User: How does a binder grip a helical surface where greasy side chains lie among many acidic ones? The target is a YlbF family regulator from Gemmatimonadota, and the binder is a nanobody.

Target: MEMSDRDRIFERASEVGRLISQTAEYSYLRSAMRDIDGDEEARTRLDSIRELQEKLIGFLEREEEPPEDLRSELGRLSEEMQTSMRYQSLISAQANFDKLMERVHQSIAEGVKTGEQSRIILPT

Starting nanobody: QVQLQESGGGLVQPGGSLRLSCSASGSISSMHFVGWYRQALGKQRELVANIKSDDRIFYIDSVKGRFTISRDNAKNMVYLQMNSLKPEDTAVYFCNAIRRGYSGYGLPRFYWGQGTQVTVSS

The two are predicted to dock like this:
């Protein structure tokens, strides 16, 4: 069976995903999430914060002003979580994981750019 | 963690101008949204202006034509030029940045500065 170039791309992407799952950044993120899951009150508040954050982001994506009640409720819940060690640990773990993912995306972008340069030799 | 710090606030007469600056301790170019919010005494924080990662800009109606948001990704700076200021623009102005989580891993991250006071009075 011949593999298409598209199939090879997806196979490589899956390999990258498996490698990401083995990183310290991913492990710390999973641990912080498990700590939240073990505290029903913290988990429920985090779920509520996530839902409100995604709603607000939806308004920004559509270039619309978010409703006042949405902003107020998100602010109140976020303030409650700022004094939580579990929430702060989660925020730190997510920030580190985001940095890893940004470097991965940058490497993909550079790979595309390098592949284009190999096909098209431009005078400099 | 990205830390945001505003500057440039102050006291100004109606019709005056101010330029707010926001310095970020990390990359602004990786943010999905950067913007300015404001909070007047006794009111809730409201959006003023937002820049999306594709550089599209949104302003609330009350500031259109008077305020200009911009950013300098190389310097990790966000700016708000405020012209023709009115007393109703009096507020604490907050810089904001938002990064979305990747494919359901984690929460969107909201970063806020501590705010800078803008007071417009005669």
């Amino acid at each position: 069976m011949e593999m298409s170039d598209r199939d090879r791309i997806f196979e490589r992407a899956s390999e990258v995903g498996r490698l990401i799952s083995q990183t310290a950044e991913y492990s710390y993120l999973r641990s912080a999430m498990r700590d939240i899951d073990g505290d029903e009150e913290a988990r429920t508040r985090l779920d509520s914060i996530r839902e409100l954050q995604e709603k607000l982001i939806g308004f920004l994506e559509r270039e619309e002003e978010p409703p006042e009640d949405l902003r107020s409720e998100l602010g109140r819940l976020s303030e409650e979580m700022q004094t939580s060690m579990r929430y702060q640990s989660l925020i730190s773990a997510q920030a580190n994981f985001d940095k890893l993912m940004e470097r991965v995306h940058q490497s993909i972008a550079e790979g595309v750019k390098t592949g284009e340069q190999s096909r098209i030799i431009l005078p400099t | 963690q990205v830390q945001l710090q505003e500057s440039g606030g102050g006291l100004v007469q109606p019709g005056g101008s101010l330029r707010l600056s926001c310095s970020a301790s990390g990359s602004i170019s990786s943010m999905h949204f950067v913007g300015w919010y404001r909070q007047a005494l006794g009111k809730q924080r409201e959006l003023v202006a937002n820049i999306k990662s594709d550089d599209r800009i949104f302003y609330i109606d009350s500031v259109k034509g008077r305020f200009t948001i911009s950013r300098d990704n190389a310097k990790n700076m966000v700016y708000l030029q405020m012209n023709s200021l009115k007393p109703e623009d009096t507020a604490v102005y907050f810089c904001n940045a938002i990064r979305r989580g990747y494919s359901g891993y984690g929460l969107p991250r909201f970063y806020w500065g501590q705010g800078t006071q803008v007071t417009v009075s005669s």

Advisor: It has to cover nonpolar patches while leaving charged groups with partners or water. The structures and outcomes here are model predictions, so experiments might show something different. Numbering runs sequentially along each chain, not by an antibody scheme. Each variant is built on and compared with the incumbent, the best design so far.

User: Is F33L/G106N/P108Q expected to enhance or reduce affinity?

Advisor: It is expected to reduce it greatly, so the starting design stays. There, binder Phe33 rests on target Ile57, Leu60 and Glu61, binder Pro108 on target Gln53 and Ile57, and binder Gly106 grazes target Gln94. The variant has no reliably modelled placement, so contacts cannot explain the loss.

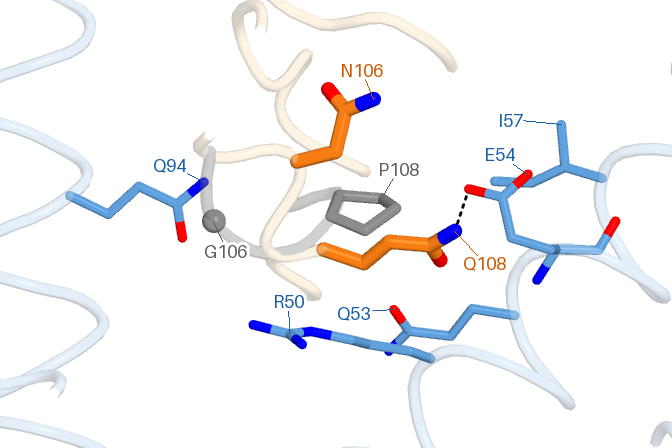
P108Q and G106N near target Arg50, Gln53, Ile57 and Gln94, with old side chains gray, new ones orange and target residues blue. The close-ups each come from a single predicted structure, whose polar contacts are dashed; the discussion ignores those that don't recur across predictions.

User: Does S103A/P108A weaken or strengthen binding?

Advisor: It strengthens predicted binding and becomes the incumbent. Binder Ala108 trades proline's packing for a backbone hydrogen bond to target Gln53, while position 103 has no persistent contact either way. Binder Arg99 gains a salt bridge to target Asp98. A methyl side chain with a free backbone NH may suit position 108, though neither edit is isolated.

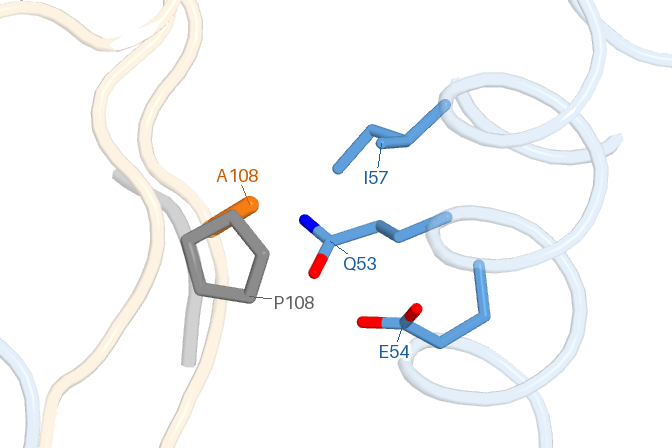
P108A beside target Gln53, Glu54 and Ile57.

User: How does F33L/K52R/R109G affect the bound state?

Advisor: The modelled bound state is strongly destabilised, and the incumbent stays. Binder Leu33 keeps only target Leu60. Binder Arg52 retains lysine's hydrogen bond to the target Glu61 backbone but loses its salt bridge to Glu63. Binder Gly109 gives up arginine's packing on target Ile91 and Gln94 and its bridge to Asp98. Any of these losses could contribute.

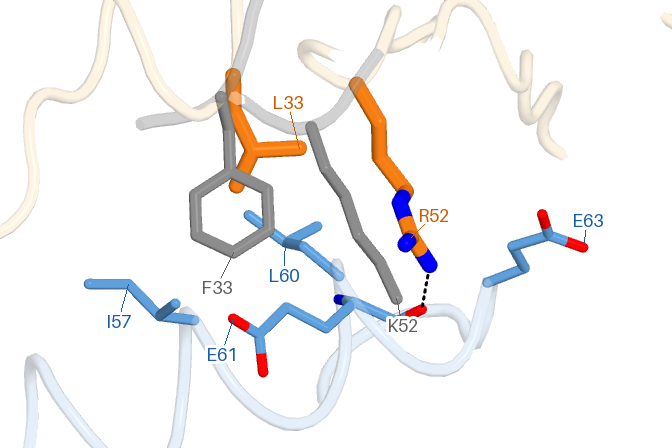
F33L and K52R beside target Ile57, Leu60, Glu61 and Glu63.

User: Should K52S/Y105P/R109L raise or lower affinity?

Advisor: It is expected to do neither, so the edits are dropped. Binder Ser52 loses target Glu61 and Glu63, and binder Leu109 exchanges arginine's contacts for packing on target Ala95. Binder Pro105 meets target Met33, whereas tyrosine only brushed Gln94. Either the lost salt bridges are dispensable or new contacts offset them.

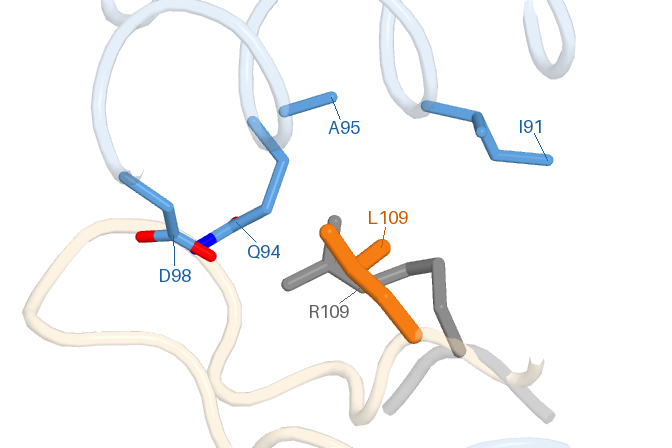
R109L beside target Ile91, Gln94, Ala95 and Asp98.

User: Does F33W/F58Y strengthen or weaken binding?

Advisor: It weakens predicted binding, and the incumbent holds. Binder Trp33 touches target Leu60 but loses Ile57 and Glu61, while binder Tyr58 lies against target Glu63 as phenylalanine did. Smaller leucine and larger tryptophan shed the same contacts, suggesting that this patch fits phenylalanine's shape.

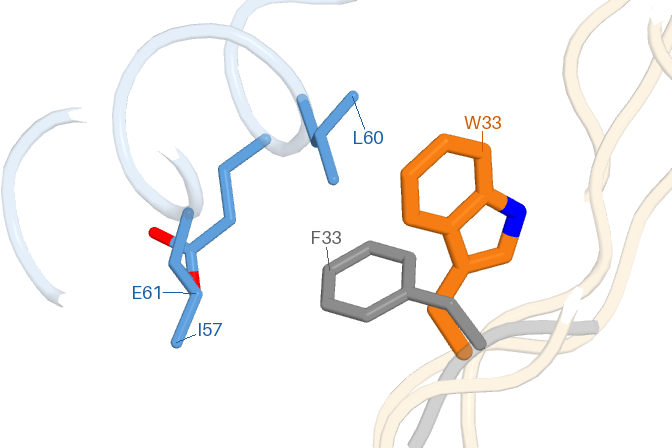
F33W beside target Ile57, Leu60 and Glu61.

User: What does K52S/S53G/R109S do to the bound state?

Advisor: It is predicted to leave it essentially unaltered, and the incumbent stays. Binder Ser52 and Ser109 lose the bridges to target Glu63 and Asp98, and binder position 53 has no lasting contact before or after. Those bridges again look dispensable, although binder Tyr105 may compensate by reaching target Met33 and Ile36.

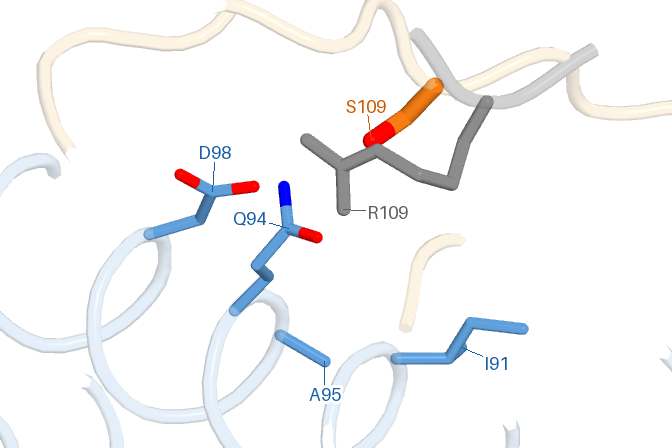
R109S beside target Ile91, Gln94, Ala95 and Asp98.

User: Is I98V/F110I affinity-enhancing or affinity-reducing?

Advisor: It is expected to be sharply reducing and is discarded. Binder Val98 settles against target Ile57, which isoleucine only grazed. Binder Ile110 keeps target Leu56 but swaps Gln53 for Ile57. The binder framework also loses contacts with target Glu68 and Arg71, so removing the ring may shift how the nanobody sits.

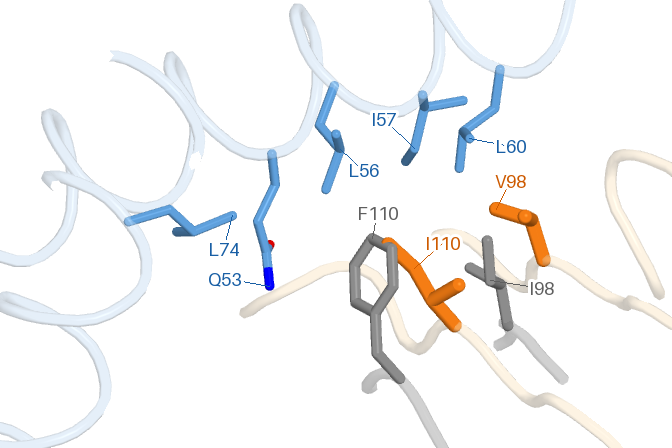
F110I and I98V beside target Gln53, Leu56, Ile57 and Leu60.

User: Does H32N/G101S/Y105G weaken or strengthen binding?

Advisor: It strengthens computed binding, giving a new incumbent. Binder positions 101 and 105 previously just skimmed target Gln94. Now binder Ser101 hydrogen-bonds to target Asp98, and the backbone of binder Gly105 to target Arg50. Binder position 32 still makes no regular contact. A small hydroxyl suits a carboxylate, and glycine may let the loop turn closer, but the credit cannot be divided.

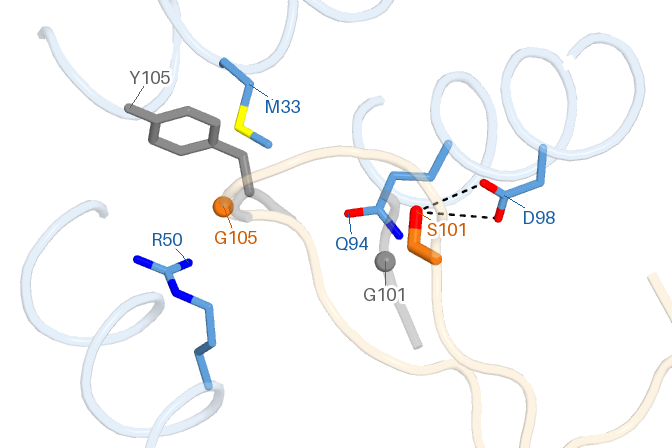
Y105G and G101S beside target Met33, Arg50, Gln94 and Asp98.

User: How would you characterise the impact of F58A/Y102L/L107I?

Advisor: The modelled complex is destabilised, so the incumbent remains. Binder Ala58 loses target Glu64. Binder Leu102 loses tyrosine's contacts with target Phe97 and His105 and its backbone bond to Asp98. Binder Ile107 no longer reaches target Ile49, Gln53 or Met81. Thinner packing at all these sites is the likely cost.

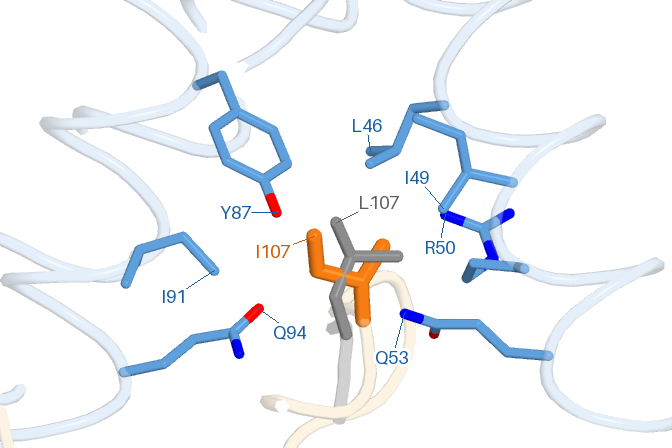
L107I beside target Leu46, Ile49, Arg50, Gln53 and Ile91.

User: Is R99K/A108G expected to enhance or reduce affinity?

Advisor: It is expected to reduce it and is not kept. Binder Lys99 preserves the salt bridge to target Glu102, and binder Gly108 the backbone bond to target Gln53, so their own contacts do not explain this. However, binder Ser101 switches from target Asp98 to Gln94, and binder Tyr102 leaves target Phe97 and His105, perhaps reflecting a looser loop.

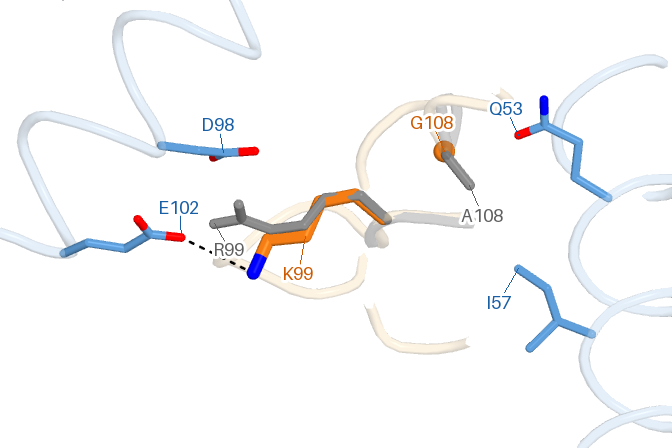
R99K and A108G beside target Gln53, Ile57, Asp98 and Glu102.

User: Does F58R/S101Y/A103F strengthen or weaken binding?

Advisor: It greatly weakens predicted binding, and the incumbent stands. Binder Arg58 gains a salt bridge to target Glu63 but loses Glu64, and binder position 103 moves from target Leu29 to Tyr26 and Phe97. Binder Tyr101 loses serine's hydrogen bond to target Asp98, as does the backbone of binder Tyr102. Added bulk may disrupt that close polar fit.

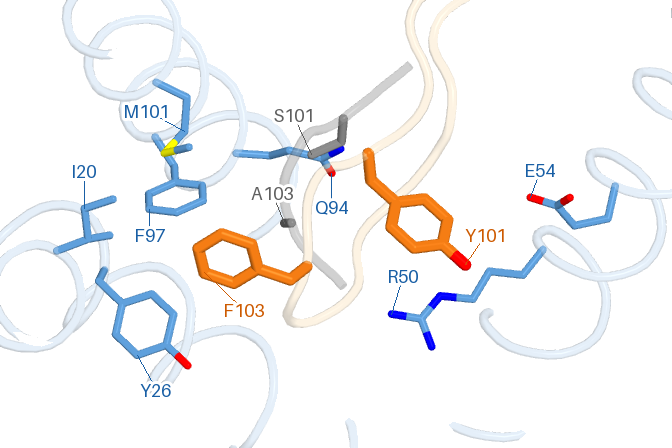
A103F and S101Y beside target Tyr26, Glu54, Gln94 and Phe97.

User: How does the bound state respond to F33Y/S101G/Y102M?

Advisor: It is predicted to be heavily destabilised, so nothing carries forward. Binder Tyr33 keeps phenylalanine's packing and adds a hydrogen bond to target Glu61. But binder Gly101 loses target Asp98, and binder Met102 loses target Phe97, His105 and the backbone bond to Asp98. These losses make positions 101 and 102 the likelier causes.

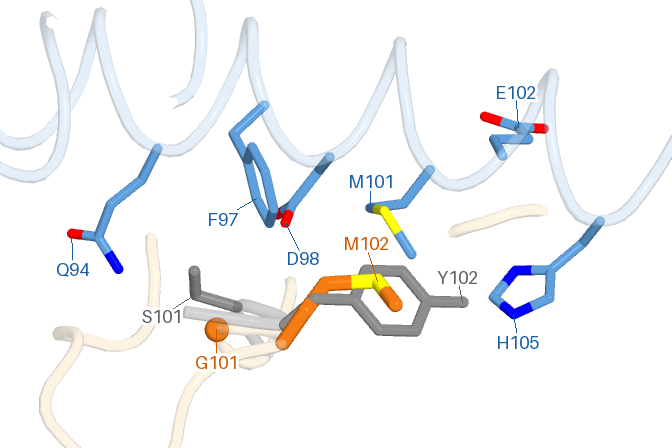
Y102M and S101G beside target Phe97, Asp98, Met101 and His105.

User: Should R99H/G104A/G106T raise or lower affinity?

Advisor: Neither is expected, and the incumbent stays. Binder His99 replaces the salt bridge to target Glu102 with a hydrogen bond and leans on Asp98. Binder Ala104 loses a faint touch on target Met33, while binder Thr106 firms up contact with target Met33 and Gln94. Extra contacts need not bring a net gain.

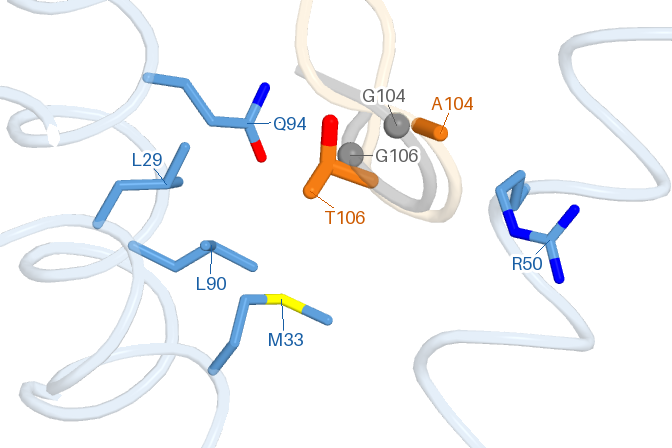
G106T and G104A beside target Leu29, Met33, Arg50 and Gln94.

User: Does L107T/R109H weaken or strengthen binding?

Advisor: Predicted binding is steady, so the incumbent remains. Binder Thr107 keeps target Leu46, Arg50 and the backbone bond to Gln94, but loses Ile49, Gln53, Met81 and Ile91. Binder His109 hydrogen-bonds to target Asp98 in place of a salt bridge, keeps Ala95 and trades Ile91 for Gln94. The edits may both be neutral, or may cancel.

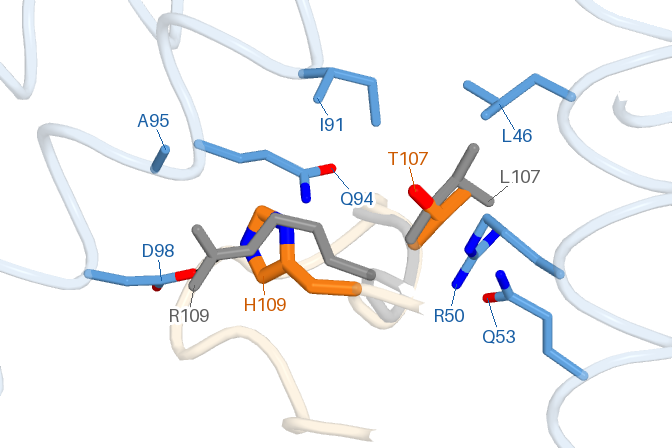
L107T and R109H beside target Leu46, Arg50, Gln94 and Asp98.

User: What is the impact of G104P/R109H on the bound state?

Advisor: The modelled bound state is stabilised, and this variant becomes the incumbent. Binder His109 again packs against target Gln94 and Ala95 and hydrogen-bonds to Asp98, now with binder Leu107 intact. Binder Pro104, like glycine, only brushes target Met33. Proline may stiffen the loop in a useful shape, or histidine may offer a benefit that L107T masked.

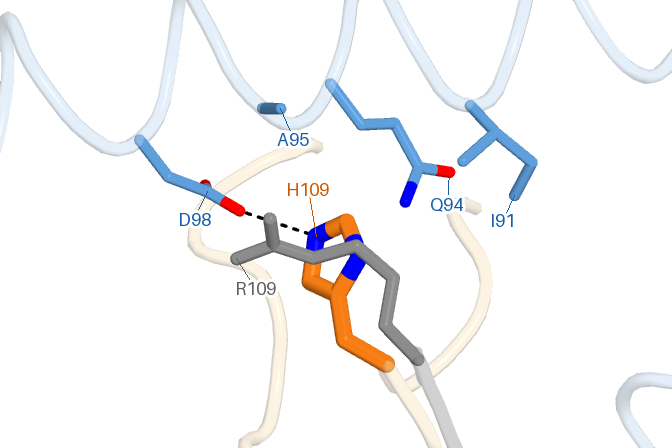
R109H beside target Ile91, Gln94, Ala95 and Asp98.

User: Which design is best overall?

Advisor: The one carrying H32N/G101S/S103A/G104P/Y105G/P108A/R109H, which is predicted to bind far better than the start and has a confidently modelled interface.

Its sequence: QVQLQESGGGLVQPGGSLRLSCSASGSISSMNFVGWYRQALGKQRELVANIKSDDRIFYIDSVKGRFTISRDNAKNMVYLQMNSLKPEDTAVYFCNAIRRSYAPGGLAHFYWGQGTQVTVSS

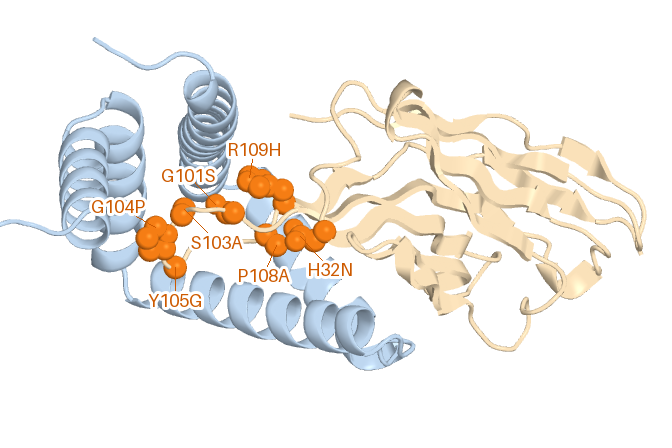
The whole final complex, with the target pale blue, the binder pale orange and side chains that differ from the start as orange spheres.

User: What does this target want from a binder?

Advisor: The predictions favor phenylalanines at binder positions 33 and 110, covering the target helix from Gln53 to Glu61. They favor binder Tyr102 against target Phe97, Met101 and His105, and binder Leu107 against target Leu46 and Arg50, though threonine is tolerated there alongside R109H.

Target Asp98 and Glu102 appear to want polar partners, supplied by binder Arg99, Ser101 and His109. Small binder residues, Gly105 and Ala108, seem to let the backbone bond to target Arg50 and Gln53, while salt bridges from binder positions 52 and 109 look optional.

Because the edits come in groups, these preferences are inferences. On that basis, the predictions favor avoiding leucine or tryptophan at binder position 33, aliphatic replacements for the rings at 102 and 110, and the loss of the small hydroxyl at 101.